# Mutating a nanobody against a Thermus scotoductus NAD(P)-binding protein

The surface covered by this nanobody combines a stretch of helix, several strands and the loops around them, with both hydrophobic and charged side chains. It belongs to an NAD(P)-binding domain-containing protein from Thermus scotoductus, and the sequence may represent just one domain.

Target sequence: MLGLIGLGRMGLSMAKRWRARSLPVVGYDPDLEAQARARKEGIRVASSLADLAGQLTSPKTFWLMVPAGAVDSVLEGLAPYLSPEDLVVDGGNSFYRESQRRGEALAQKGVGFVDVGVSGFPG

Starting nanobody: QVQLVESGGGLVQPGRSLRLSCAASGYATLILFLAWYRQAPGKQRELVASIILGEFIKYADSVKGRFTISRDNGKNTVYLQMNSLKPEDTAVYYCNVNGGRYWGQGTQVTVSS

A model of the two together, with the target as the first chain:
């Protein structure tokens, strides 16, 4: 079970791809309209970050599909739910220095962080 | 105990090929992300290639078309096939699993005439 944060156009597209491959996913987005669109596509959507984390089995994987400027805010909101061996994936276009800083900070808690970029995903 | 062991490096002439291997052991968790990084003297460690969920592959622009990342689905082993090597590829190459804090000693690749 993978957690997907960010249900805009790209995040929803990824969620649909994962469902087609029978990879279980639970999505979340603070925007209620984005949640409604995802549910119409058959995507399971959590009501909060707490609800999302509660639906994942440890070690948890959170895949972020959010604007680069929102990544730190999402990480702050996730912090209470992150445990050693959890993985955070930044699927957005973050600047490498910011990704390095975030990875170092999370590593102090035993949490993995990777920056894979949206444009780097082959079909 | 988590261990990552890189191998396959060496000294080669420009235009030659090398195949790097990374063996991962001691992991209790599912390996979702596998990557090769490299660090040249005086530079920051940079991503060379990654594969996540066995599906999503990314390459640094400088190696696209020359390097290929792959994994052995039956083992926790990731490979980097490096073709058409250039002096600019000279670096210590490291593998990383699930974005974690564990790094091996790396394997030196030196491309020089």
């Amino acid at each position: 079970m993978l957690g997907l944060i960010g249900l805009g156009r790209m995040g929803l597209s990824m969620a649909k791809r994962w469902r087609a491959r029978s990879l279980p996913v639970v999505g979340y987005d603070p925007d209620l309209e984005a949640q409604a669109r995802a549910r119409k596509e058959g995507i399971r959507v959590a009501s909060s970050l707490a609800d999302l984390a509660g639906q994942l089995t440890s070690p948890k994987t959170f895949w972020l599909m959010v604007p680069a400027g929102a990544v730190d805010s999402v990480l702050e909101g996730l912090a209470p739910y992150l445990s050693p061996e959890d993985l955070v994936v930044d699927g957005g276009n973050s600047f490498y220095r910011e990704s390095q800083r975030r990875g170092e900070a999370l590593a102090q808690k035993g949490v993995g962080f990777v920056d894979v970029g949206v444009s780097g995903f082959p079909g | 105990q988590v261990q990552l062991v890189e191998s396959g490096g060496g000294l080669v002439q420009p235009g030659r090929s090398l195949r790097l291997s990374c063996a991962a052991s001691g992991y209790a968790t599912l390996i979702l992300f596998l990557a090769w990084y490299r660090q040249a003297p005086g530079k920051q460690r940079e991503l060379v290639a990654s594969i996540i969920l066995g599906e999503f592959i990314k390459y640094a622009d400088s190696v696209k078309g020359r390097f290929t990342i792959s994994r052995d689905n039956g083992k926790n082993t990731v490979y980097l096939q490096m073709n058409s090597l250039k002096p600019e590829d000279t670096a210590v190459y490291y593998c990383n699993v699930n974005g974690g804090r564990y790094w091996g000693q790396g394997t030196q690749v030196t491309v020089s005439s």

All structures and binding outcomes here were computational predictions, and none was measured. Residues are numbered sequentially along each chain, without an antibody numbering scheme. Every mutation was made in the binder, and each step was compared with the baseline, the best design up to that point. The starting design could not be placed confidently on the target.

## Step 1. Phe56 to Leu

Phe56 in CDR2, which had no reliable contacts yet, became Leu. The mutation was expected to hurt binding. The pose remained uncertain, so no particular contact could account for the cost of losing the aromatic ring.

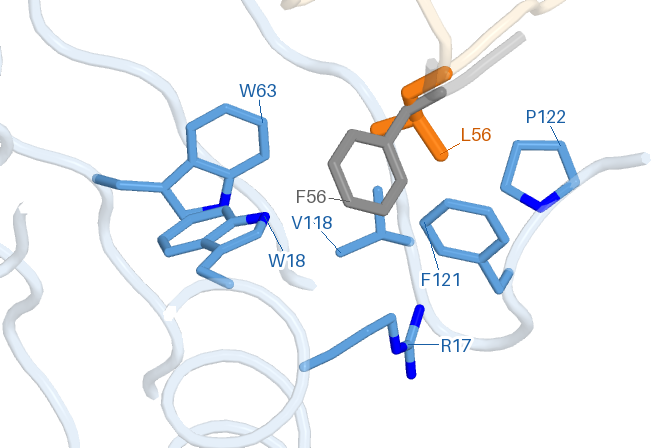
Phe56 to Leu, with the old side chain in gray, the new one in orange and target residues, including Trp18, Trp63 and Phe121, in blue. These views use one predicted model apiece and draw its polar contacts as dashes; only those that persist from model to model count as bonds in the text.

## Step 2. Thr29 to Phe

In CDR1, Thr29 had no known partner and was replaced by Phe. The calculation showed no real preference, and the baseline stayed. The new ring lay against the target's Pro59, but that contact evidently brought no net gain.

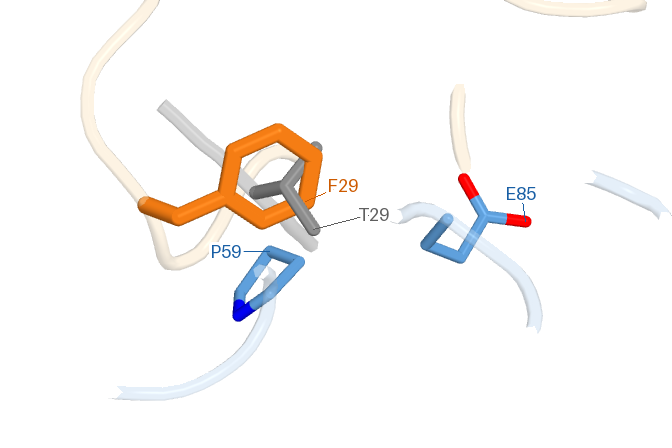
Thr29 to Phe, shown with target Pro59 and Glu85.

## Step 3. Phe33 to Gly

Phe33, another CDR1 residue without defined contacts, was cut back to Gly. The calculation disfavored this. No dependable pose emerged, though removing a large side chain could have cost packing or loosened the loop.

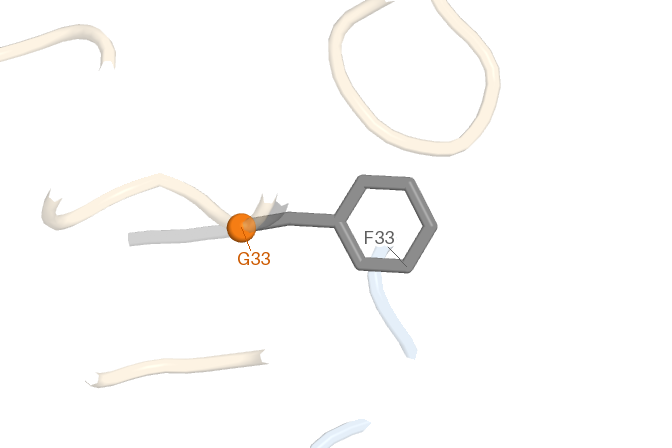
Phe33 to Gly, with the old binder laid onto the new pose and no target residue near enough to draw.

## Step 4. Glu55 to His

His replaced Glu55 in CDR2, whose partners were unknown. This was expected to hurt, and the binder's placement stayed unresolved. Losing the negative charge was one possible cause.

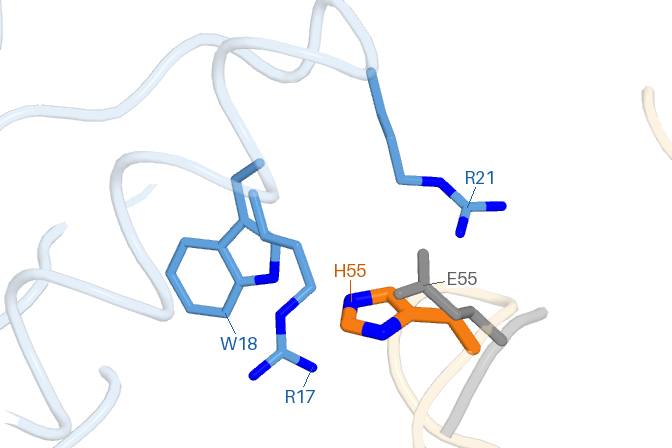
Glu55 to His, shown with target Arg17, Trp18 and Arg21.

## Step 5. Ile52 to Gly and Ile57 to Leu

Two CDR2 isoleucines without assigned contacts changed together, Ile52 to Gly and Ile57 to Leu. The pair was disfavored by the calculation and gave no trustworthy pose. Removing the side chain at 52 was chemically the more drastic change, but the two effects could not be separated.

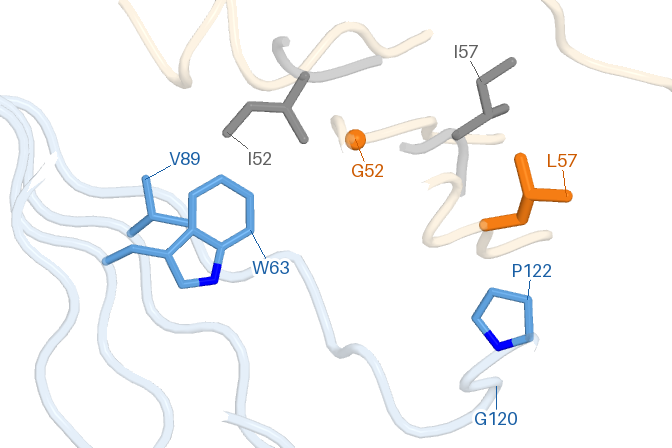
Ile52 to Gly and Ile57 to Leu, shown with target Trp63, Val89, Gly120 and Pro122.

## Step 6. Glu55 to Gln and Lys58 to Asp

In CDR2, Glu55 became neutral Gln and Lys58 became acidic Asp, neither having an established partner. Together they were expected to hurt. The pose was still unclear and either mutation could have been responsible, although this was another setback in which position 55 lost its charge.

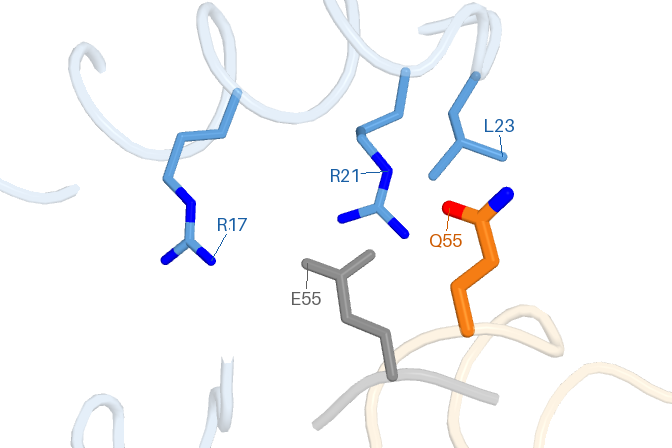
Glu55 to Gln, shown with target Arg17, Arg21 and Leu23.

## Step 7. Glu55 to Asp

Glu55, still without defined contacts, was shortened to Asp. Predicted binding was essentially unchanged, so Glu was retained. There was no firm pose to inspect, but alongside the His and Gln variants this suggested that charge mattered more than length here.

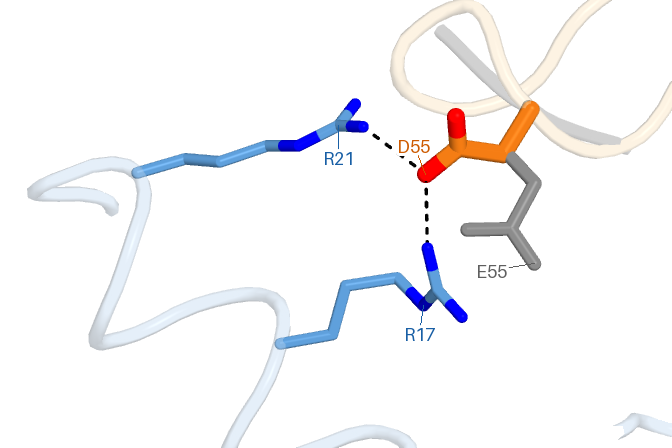
Glu55 to Asp, with the old binder laid onto the new pose, shown with target Arg17 and Arg21.

## Step 8. Leu32 to Val

Leu32 in CDR1, with no reliable contacts, was exchanged for Val. The calculation favored the mutation, and it entered the baseline. The binder now had a credible pose, with Val32 against Thr61 and Leu87 on the target's strands. A shorter hydrophobic side chain may have let the loop settle onto this surface.

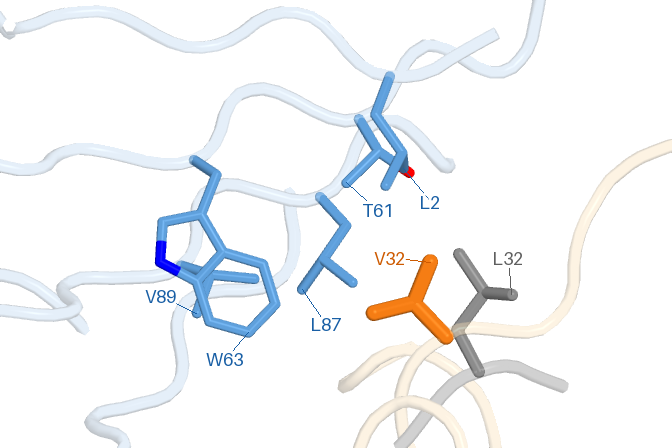
Leu32 to Val, shown with target Leu2, Thr61, Trp63, Leu87 and Val89.

## Step 9. Phe56 to Leu and Gly99 to Asp

Phe56 became Leu, and Gly99 in CDR3 became Asp. The ring had rested on target Met14, Trp63, Val116 and Phe121, while the glycine only grazed target Gly112 and Val114. This combination was expected to hurt badly, and the pose became uncertain again. Leu may have covered the hydrophobic patch poorly, and Asp may have brought charge to a nonpolar surface. Their shares of the loss were unknown.

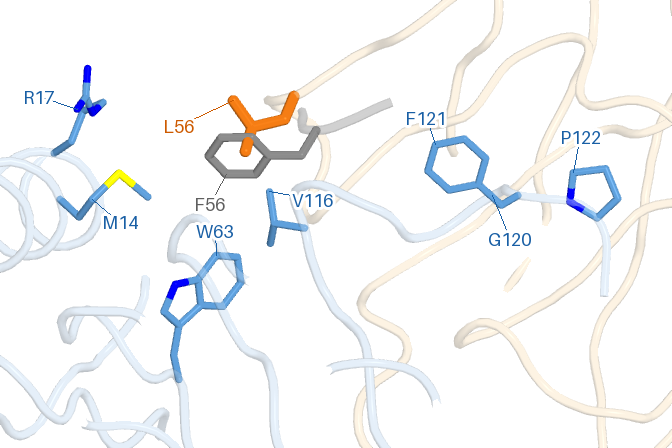
Phe56 to Leu, shown with target residues including Met14, Trp63, Val116 and Phe121.

## Step 10. Thr29 to Ser, Leu30 to Ile and Asn98 to Gln

Thr29, which lay on target Pro59, became Ser; Leu30, on target Leu2, became Ile; and Asn98 in CDR3, on target Leu87, became Gln. The trio was expected to help and was carried forward.

Ser29 stayed against Pro59 and added a hydrogen bond to its backbone. Ile30 kept the Leu2 contact, Gln98 only brushed target Thr61, Leu87 and Gly112, and the binder's Val32 gained packing on target Trp63. The hydrogen bond was a plausible contributor, but no single mutation could be credited.

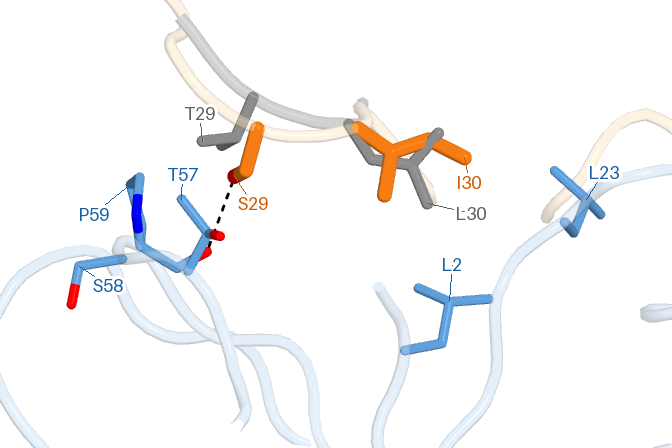
Thr29 to Ser and Leu30 to Ile, shown with target Leu2, Leu23, Thr57, Ser58 and Pro59.

## Step 11. Tyr27 to Trp

Tyr27 in CDR1 made no consistent contact with the target and was enlarged to Trp. The calculation rated the two about equally, leaving the baseline as it was. Trp27 reached target Pro59, but as in step 2, placing a ring on that proline was not enough for a gain.

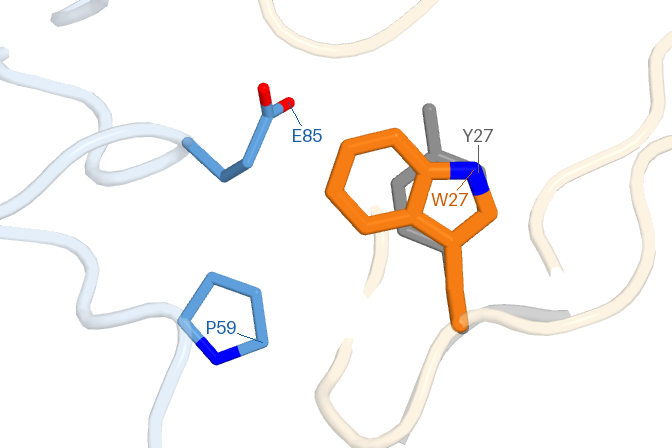
Tyr27 to Trp, shown with target Pro59 and Glu85.

## Step 12. Phe33 to Lys, Phe56 to Met and Arg101 to Lys

Phe33, on target Val114, became Lys, and Phe56, on target Trp63 and Val116, became Met. Arg101 in CDR3, salt-bridged to target Glu85, became Lys. The calculation strongly disfavored the set.

The pose shifted. Lys33 still touched Val114 and Lys101 kept the salt bridge, while Met56 met target Val116 and Phe121 but left Trp63. The binder's Val32 also lost target Thr61, and its Tyr102 lost Glu85. Removing two aromatic rings from a hydrophobic surface was a likely cause, though no mutation was isolated.

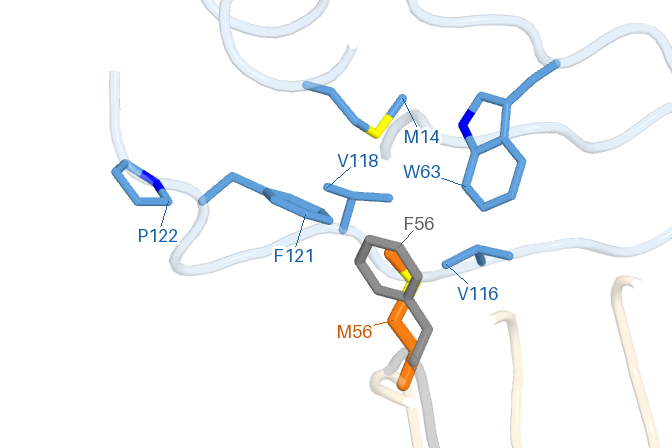
Phe56 to Met, shown with target residues including Trp63, Val116 and Phe121.

## Step 13. Val32 to Asn

Val32, nestled against target Thr61, Trp63 and Leu87, was replaced by polar Asn. This was expected to hurt a great deal.

Asn32 hydrogen-bonded to Thr61, but the binder moved. It gained contacts with target Trp18, Gly110 and the backbone of Phe113. Meanwhile, binder Ser29 and Leu53 lost their hydrogen bonds to target Pro59 and Arg21, and binder Phe56 left target Val116. The new contacts apparently could not repay putting an amide in a largely nonpolar spot.

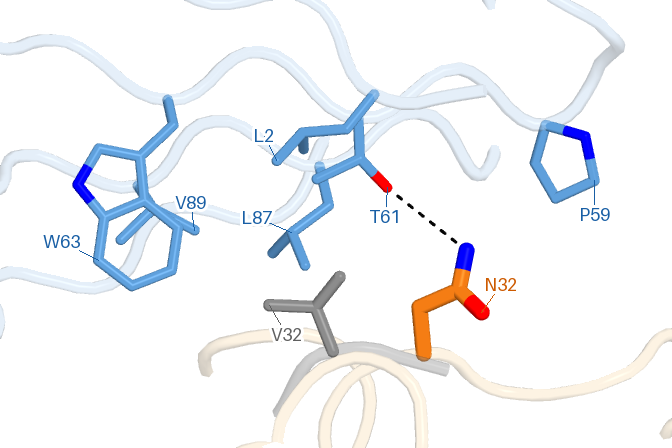
Val32 to Asn, shown with target residues including Thr61, Trp63 and Leu87.

## Step 14. Gln98 to Trp

Gln98, in light contact with target Thr61, Leu87 and Gly112, became Trp. The mutation was heavily disfavored by the calculation, and the binder could no longer be placed with confidence. A site that accepted Asn and Gln probably lacked room for a bulky indole.

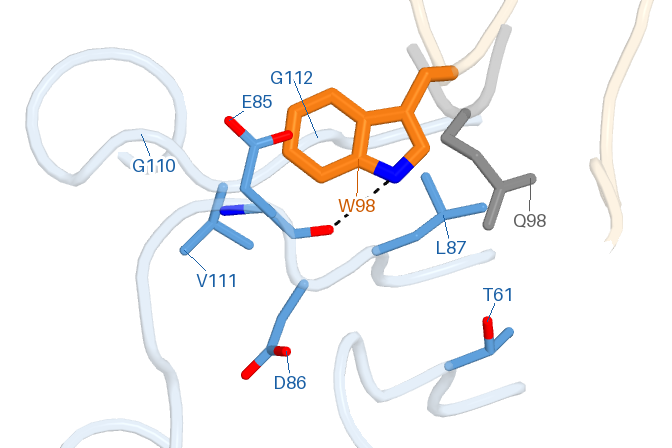
Gln98 to Trp, shown with target residues including Thr61, Glu85, Leu87 and Gly112.

## Step 15. Tyr27 to Trp and Gly99 to Leu

Tyr27, lacking a steady partner, again became Trp, while Gly99, just skimming target Gly112, became Leu. The calculation favored the pair, and both joined the baseline.

Trp27 lay on target Pro59, and Leu99 packed against target Leu87, Gly112 and Phe113. At target Glu85, the binder's Arg101 added packing and a hydrogen bond through its own backbone, while Tyr102 lost contact. Because Trp27 alone had been neutral on the same baseline, the gain probably came from Leu99 filling hydrophobic space that glycine left empty.

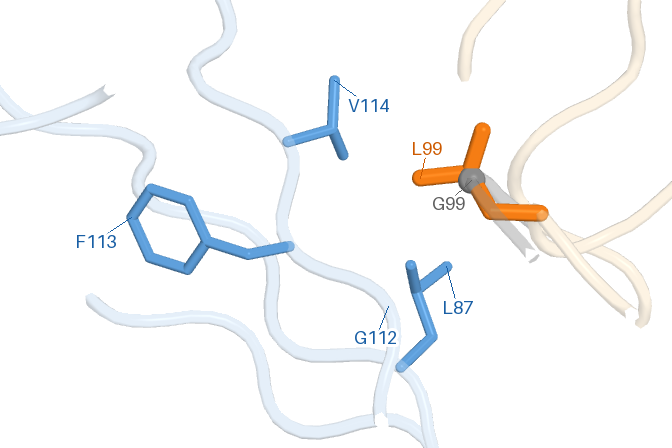
Gly99 to Leu, shown with target Leu87, Gly112, Phe113 and Val114.

## Step 16. Ala28 to Gly

Ala28 in CDR1, at the fringe of target Thr57 and Ser58, became Gly. This was expected to help and was kept. Gly28 touched those residues and target Pro59 only lightly. The binder's Gln98 gained packing on target Leu87, while Val32 lost it on target Thr61 and Trp63. These contacts did not explain the gain, although extra backbone freedom may have eased the loop's fit.

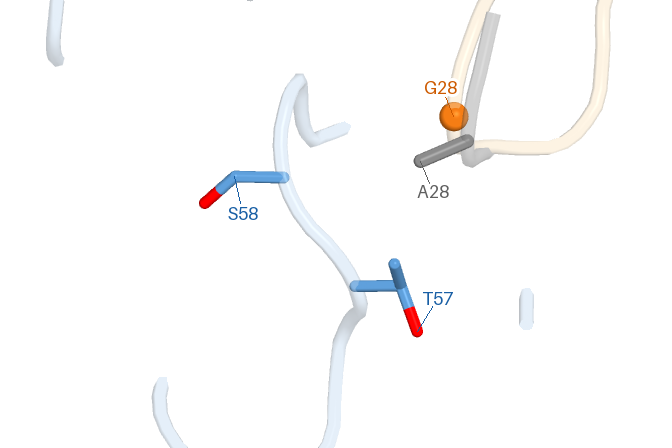
Ala28 to Gly, shown with target Thr57 and Ser58.

## Step 17. Gly100 to Thr

Gly100 in CDR3 scarcely reached target Glu85 and was replaced by Thr. The calculation favored Thr, which became part of the baseline. It hydrogen-bonded to Glu85, while the binder's Arg101 gave up its packing there but retained the salt bridge. Giving the acidic residue another polar partner likely accounted for the improvement.

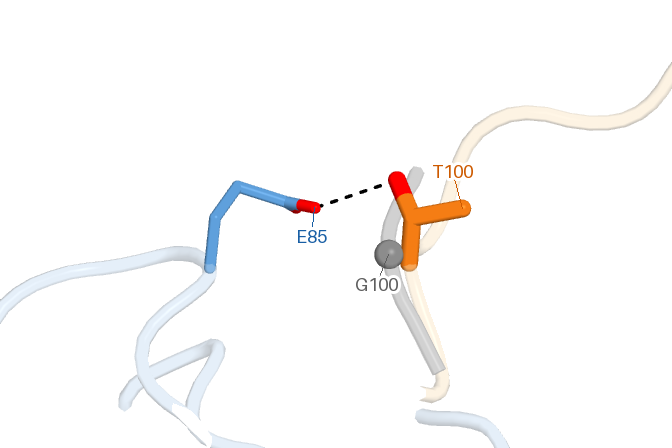
Gly100 to Thr, shown with target Glu85.

## Step 18. Ser29 to Leu and Phe56 to Met

Ser29 became Leu and Phe56 became Met. The serine had rested on target Thr57 and Pro59, hydrogen-bonding to the proline's backbone, and the phenylalanine on target Trp63 and Val116. The pair was expected to hurt severely, and no reliable pose remained. Leu has no hydroxyl to donate a hydrogen bond and Met has no flat ring, so either loss could have mattered.

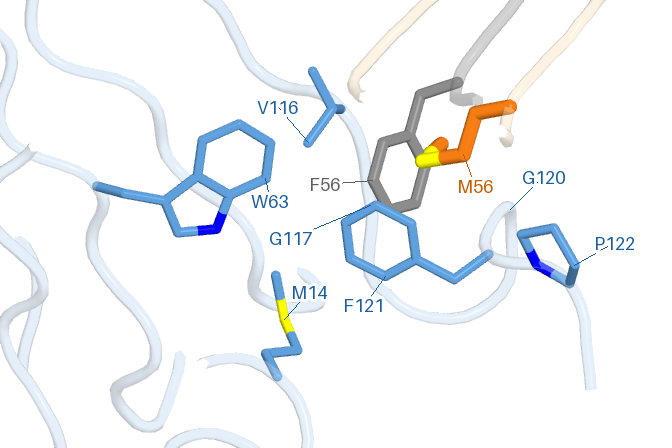
Phe56 to Met, shown with target residues including Met14, Trp63, Val116 and Phe121.

## Step 19. Trp27 to Ser, Ser29 to Gln and Arg101 to Lys

Trp27, on target Pro59, became Ser. Ser29, touching target Thr57 and bonded to the Pro59 backbone, became Gln, and Arg101, paired with target Glu85, became Lys. The calculation disfavored these mutations by a wide margin.

Ser27 found no lasting partner, Gln29 touched Pro59 without the hydrogen bond, and Lys101 lay on target Gly123 with no salt bridge. The binder's Thr100 lost its bond to Glu85, and Gln98 left target Leu87. New packing on target Pro24, Trp63 and Val114 did not compensate. Weakening two polar anchors at once was the likely problem, though it could not be traced to one mutation.

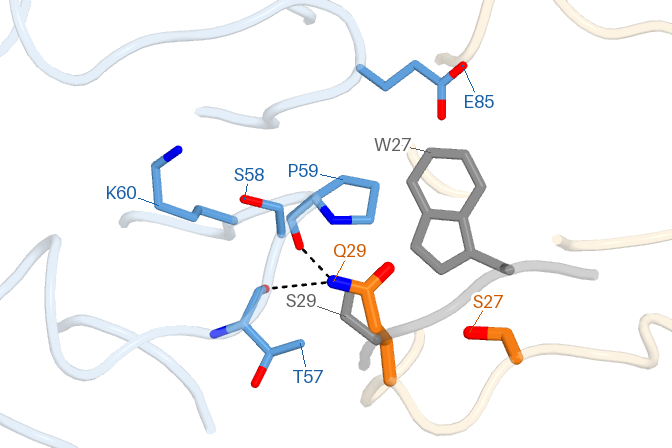
Ser29 to Gln and Trp27 to Ser, shown with target residues including Thr57, Pro59 and Glu85.

## The resulting design

The best design overall was the baseline from step 17. It carried Trp27, Gly28, Ser29, Ile30 and Val32 in CDR1, and Gln98, Leu99 and Thr100 in CDR3. The calculation favored it greatly over the start and modelled its interface with confidence.

Final nanobody: QVQLVESGGGLVQPGRSLRLSCAASGWGSIIVFLAWYRQAPGKQRELVASIILGEFIKYADSVKGRFTISRDNGKNTVYLQMNSLKPEDTAVYYCNVQLTRYWGQGTQVTVSS

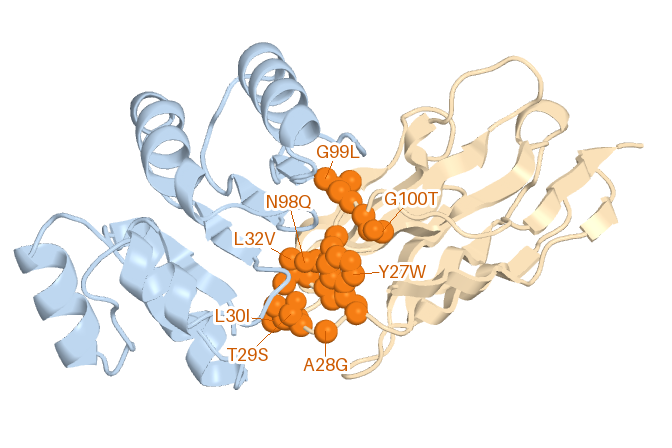
The whole final complex, with the target in pale blue, the binder in pale orange and side chains that differ from the start as orange spheres.

## What this target wants from a binder

The predictions favored a hydrophobic center covering the target's Trp18, Trp63, Val114 and Val116, supplied by the binder's Phe33, Ile52, Leu53 and Phe56. Every design that replaced Phe33, Ile52 or Phe56 fared worse, though often with other mutations present. Binder Leu99 extended the nonpolar contact over target Leu87, Gly112 and Phe113.

Around this center, the predictions favored matched polar groups. An acid suited binder position 55, where Glu formed salt bridges with target Arg17 and Arg21, and the backbone of binder Leu53 also bonded to Arg21. Target Glu85 took a hydrogen bond from binder Thr100, a salt bridge from Arg101 and packing from Tyr102. Binder Gln98 hydrogen-bonded to target Thr61. At the target's Pro59 loop, Gly suited binder position 28, and Ser29 supplied a hydrogen bond, although its benefit was never tested alone.

Size mattered as well: the predictions favored small, nonpolar Val at binder position 32, even though it was not among the main contacts in the final model. They argued against a polar amide there, a bulky ring at 98, and loss of the charge at 55 or the aromatic rings at 33 and 56. Adding a ring against target Pro59 brought no predicted gain by itself.